Biochemist: The target is a DNA-binding MarR family transcriptional regulator from Hyphomicrobiales.

Target sequence: MIEKAAESEAAKEDWPLLERPGFLARRLHQIHVSLFAERCAEFRITPLQYSLLSALSELGEADQTRLARAVAIDRTTTTGALKRLEVRGLLRRVTSDRDRRSQACRMTPAGAALLAAMEAAARSAHEATVEPLNPEEQATLIGLMKRAVAAHEDRLVSGMPST

Starting minibinder: SELTRKEFEEHVQYFYEIYLEEHGVDEDSDEGKQTYKDLYARFFEAYKKQKIFAALLKVFNPIQ

Structural biologist: All the structures and binding changes here are computational predictions, not experimental observations.

Biochemist: What happens when the binder's Glu21 goes to His?

Structural biologist: Predicted binding is sharply reduced. From the binder's first helix, Glu21 hydrogen-bonds to the target's Thr46 and Gln49, rests against Leu48 and Ala81, and forms a salt bridge with Arg84. Histidine lacks the negative charge and probably cannot reproduce that network, though its placement is too uncertain to tell.

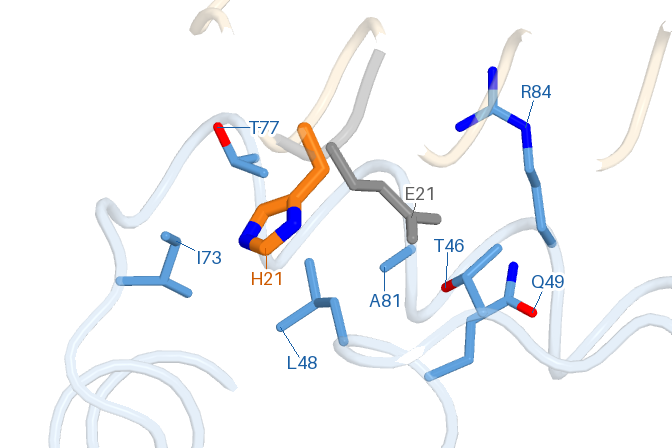
Glu21 to His, with the old side chain gray, the new one orange and target residues, including Thr46, Gln49 and Arg84, blue. Only one of the repeated predictions is pictured each time, with dashes for its possible hydrogen bonds; only those that persist from model to model count as bonds in the text.

Biochemist: And Glu21 to Met?

Structural biologist: It badly underperforms the starting design in silico, again without a reliable binding arrangement. Methionine is flexible and similar in length but has no carboxylate, suggesting that filling the space is not enough.

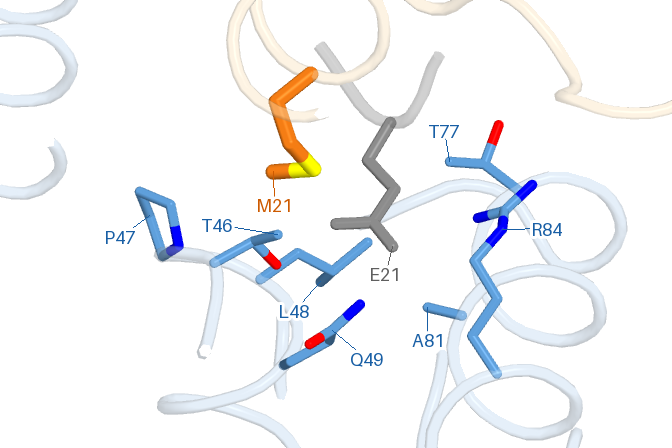
Glu21 to Met, laid onto the earlier design's pose, near the target's Thr46, Gln49 and Arg84.

Biochemist: What about Phe15 to Tyr in the same helix?

Structural biologist: Predicted binding is essentially unchanged. Phenylalanine only grazes the target's Ala37, while tyrosine sits against it. That extra contact apparently adds little, so we keep Phe15.

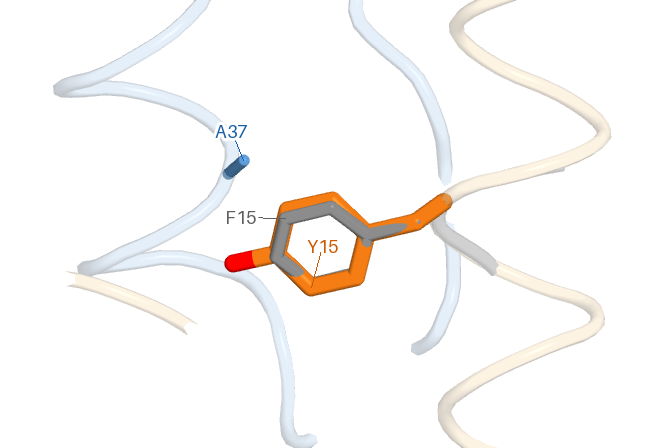
Phe15 to Tyr beside the target's Ala37.

Biochemist: How does Gln50 to Lys fare, in a binder loop?

Structural biologist: The modelled interface improves, making this the running best. Neither side chain holds a contact with the target, so the effect seems indirect. In the binder's third helix, Phe53 now meets the target's Glu38 and Ala41, and Leu57 also meets Glu38. Meanwhile, binder Glu10 loses its packing against target Arg44, and binder Ile18 leaves target Ala37. The edit may help seat the third helix.

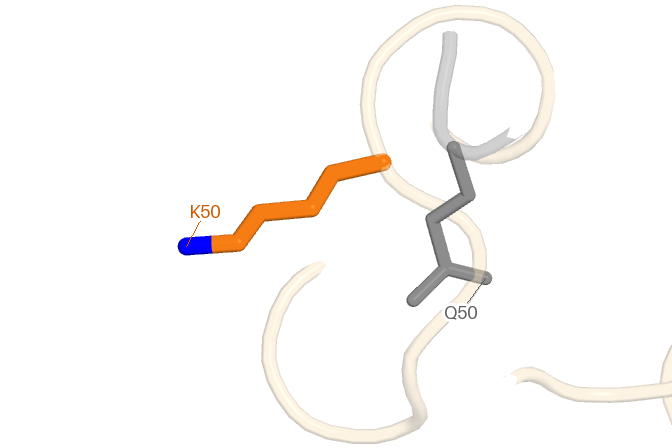
Gln50 to Lys, with no target residue close enough to draw.

Biochemist: With Lys50 in place, what does Glu27 to Leu do?

Structural biologist: It is predicted to diminish binding greatly. This binder loop residue forms a salt bridge with the target's Arg84, whereas leucine finds no lasting partner. The first helix gains some packing around target Ala37 and Cys40, but the third loses some. I infer that Arg84 favors another acid alongside the binder's Glu21.

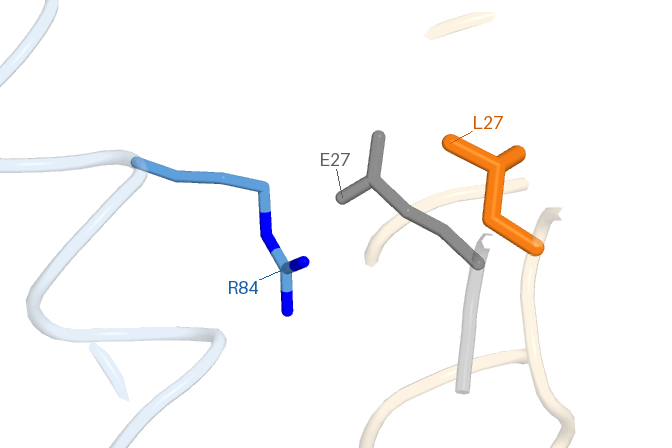
Glu27 to Leu near the target's Arg84.

Biochemist: And Leu20 to Phe, back in the first helix?

Structural biologist: The modelled interface deteriorates severely. Leucine just brushes the target's Arg84, and phenylalanine makes no persistent contact. Binder Ile18 and Leu56 gain packing, while Glu21, Phe53 and Leu57 each lose some, as they do with Leu27. The ring may disturb how the binder sits, but the contacts don't explain so large a drop.

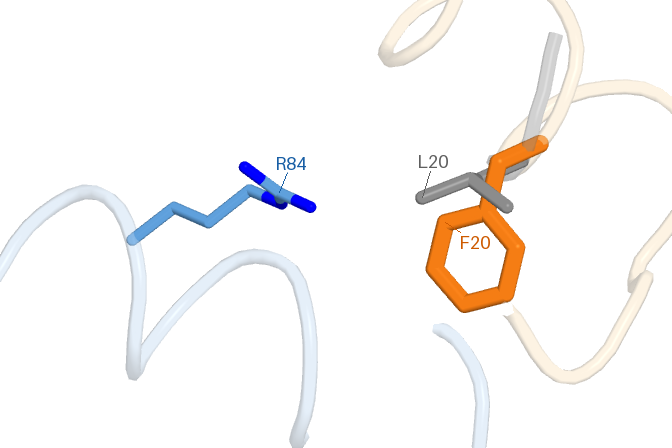
Leu20 to Phe near the target's Arg84.

Biochemist: What comes of Ile63 to Arg in the third helix?

Structural biologist: It underperforms the running best in silico. Isoleucine has no stable contact with the target, but arginine reaches the target's Arg27. That brings positive charges together, and repulsion plausibly outweighs the added packing.

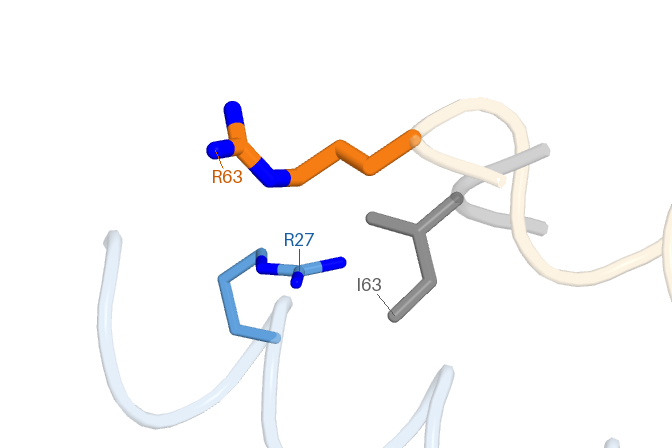
Ile63 to Arg beside the target's Arg27.

Biochemist: How about the binder's Tyr14 to Trp?

Structural biologist: Predicted binding is much reduced. Tyrosine nestles among the target's Ala37, Ala41, Arg44, Ile45 and Thr46, and hydrogen-bonds to the Ile45 backbone. Tryptophan keeps that bond and most of the packing but loses Thr46, and binder Phe53 leaves target Ala41. The larger ring probably fits less well, even though the contacts look similar.

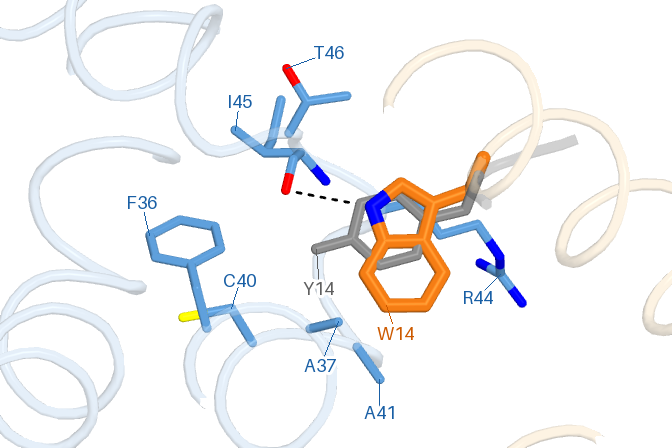
Tyr14 to Trp among the target's Ala37, Ala41, Arg44, Ile45 and Thr46.

Biochemist: What does Ile52 to Thr do in the binder's loop?

Structural biologist: That edit is predicted to boost binding, and it joins Lys50 in the running best. Neither residue engages the target steadily. However, binder Glu10 regains its packing against target Arg44, and binder Phe53 adds target Ala37. A smaller, more polar neighbor may let Phe53 settle better.

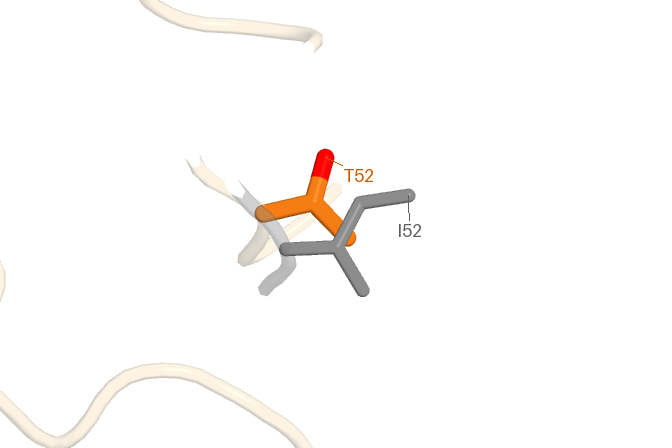
Ile52 to Thr, with no target residue near enough to show.

Biochemist: On that background, what about Asp28 to Glu?

Structural biologist: Predicted binding stays about level, so Asp28 remains. In its binder loop, aspartate forms a salt bridge with the target's Lys83. The longer glutamate keeps the charge but loses the bridge, which suggests that this pairing contributes little.

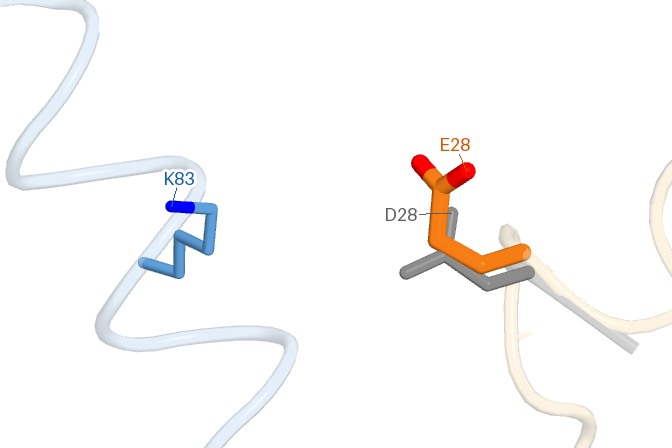
Asp28 to Glu near the target's Lys83.

Biochemist: And the binder's Glu21 to Arg?

Structural biologist: It falls far below the running best in silico, and no dependable pose emerges. A positive charge replaces the acid that pairs with the target's Arg84, so repulsion is plausible. Since histidine and methionine also fare badly, losing the carboxylate and its hydrogen bonds is the likely common cause.

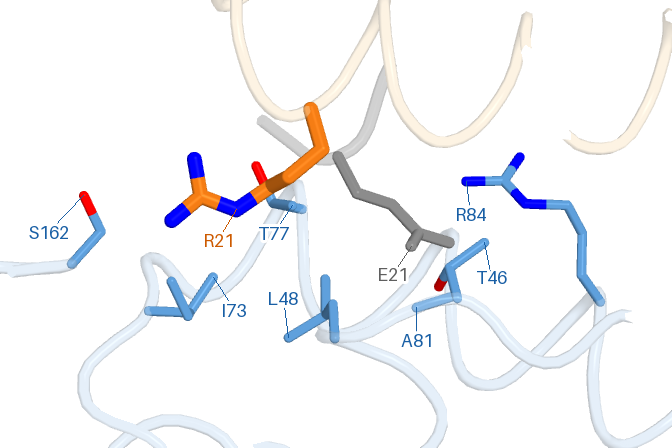
Glu21 to Arg near the target's Thr46, Leu48 and Arg84.

Biochemist: What happens with the binder's Asp28 to Ser?

Structural biologist: The modelled interface is about as good as before, and the edit is not kept. Serine gives up both the charge and the bridge to the target's Lys83. As with glutamate, that link looks dispensable.

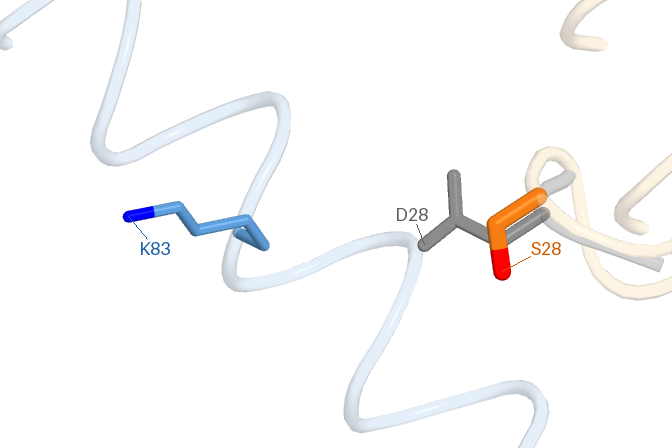
Asp28 to Ser near the target's Lys83.

Biochemist: How does Gln64 to Ile fare at the binder's C-terminus?

Structural biologist: Predicted binding hardly moves. Glutamine lies against the target's Gln30 and Val33 and hydrogen-bonds to the Gln30 backbone. Isoleucine loses the bond but extends the packing to Ser34, perhaps an even trade. Gln64 stays.

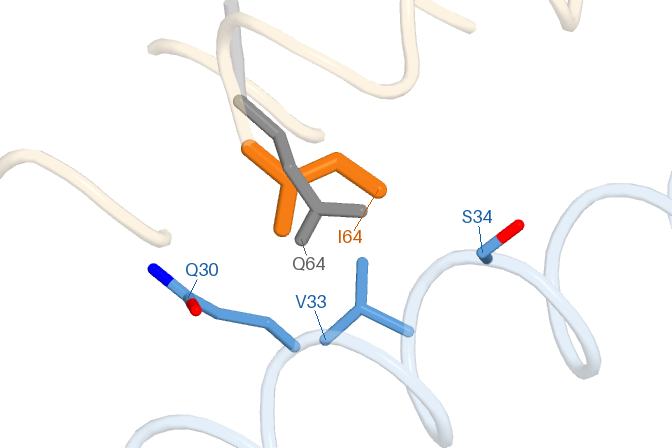
Gln64 to Ile beside the target's Gln30, Val33 and Ser34.

Biochemist: What about His11 to Tyr in the first helix?

Structural biologist: It matches the running best in silico without displacing it. Histidine only skims the target's Arg44, whereas tyrosine lies against both Ala41 and Arg44. However, binder Glu10 and Glu21 lose packing against target Arg44 and Arg84 respectively, which may cancel the gain.

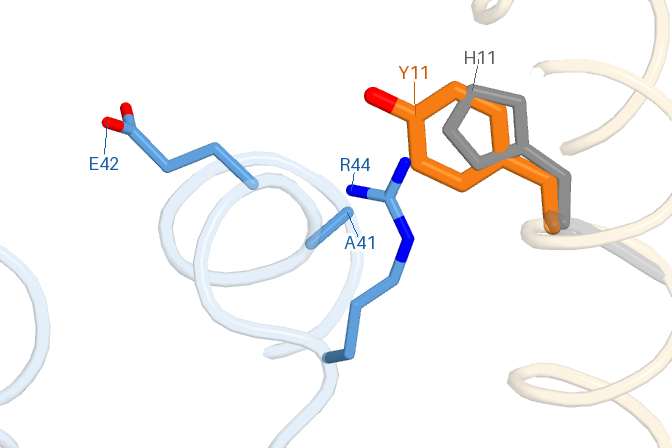
His11 to Tyr near the target's Ala41, Glu42 and Arg44.

Biochemist: And its neighbor, Glu10 to Leu?

Structural biologist: No clear change in binding is predicted, so Glu10 is retained. Leucine preserves the packing against the target's Arg44 but cannot form glutamate's salt bridge. The charge seems optional here.

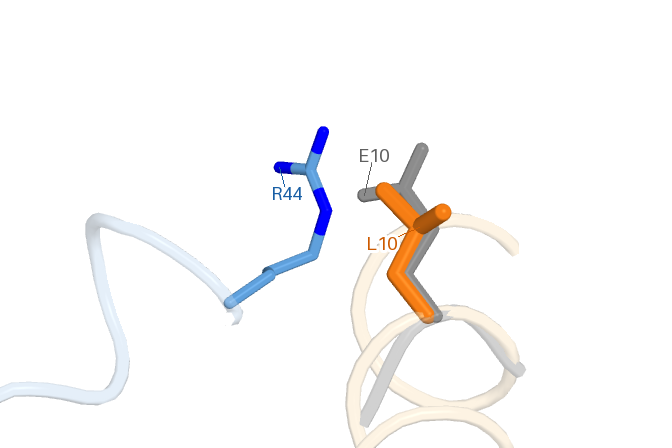
Glu10 to Leu beside the target's Arg44.

Biochemist: What does Leu57 to Val do in the third helix?

Structural biologist: The modelled interface deteriorates. Both side chains touch the target's Glu38, but with valine, binder Phe53 leaves target Ala37, and binder Glu10 and Asp28 also lose contacts, despite some new packing from the first helix. Valine is shorter and less suited to helices, so it may shift how the third helix sits.

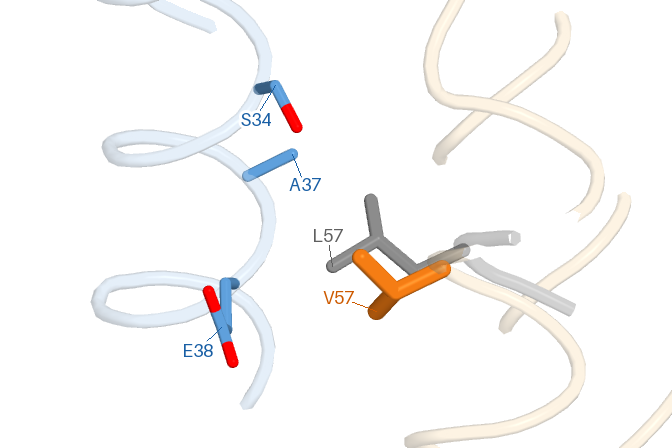
Leu57 to Val near the target's Ser34, Ala37 and Glu38.

Biochemist: Which design comes out best overall?

Structural biologist: The one carrying Gln50 to Lys and Ile52 to Thr. It far outperforms the starting design in silico, with a confidently modelled interface, although neither edited residue holds a direct contact with the target.

Final sequence: SELTRKEFEEHVQYFYEIYLEEHGVDEDSDEGKQTYKDLYARFFEAYKKKKTFAALLKVFNPIQ

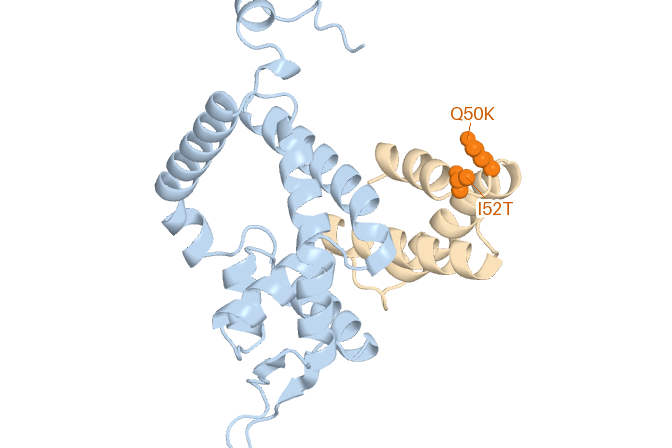
The final complex, with the target pale blue, the binder pale orange and the side chains that differ from the start as orange spheres.

Biochemist: So what does this target want from a binder?

Structural biologist: The predictions favor glutamates at binder positions 21 and 27, both pairing with the target's Arg84, with Glu21 also hydrogen-bonding to Thr46 and Gln49. They favor tyrosine at binder position 14, against the target surface from Ala37 to Thr46. On the third helix, Phe53 and Leu57 supply hydrophobic packing around target Glu38, apparently helped by Lys50 and Thr52 in the preceding loop.

Binder Glu17, Glu22 and Asn61 add modelled hydrogen bonds to target Gln49, His29 and Ser34 respectively, but no trial tests them. Binder positions 10, 11, 15, 28 and 64 tolerate the substitutions tried, without predicted gain.

The predictions argue against removing the binder's acid at 21 or 27, using a bulkier residue at 14 or 20, shortening Leu57, or placing a positive charge at 63 beside the target's Arg27.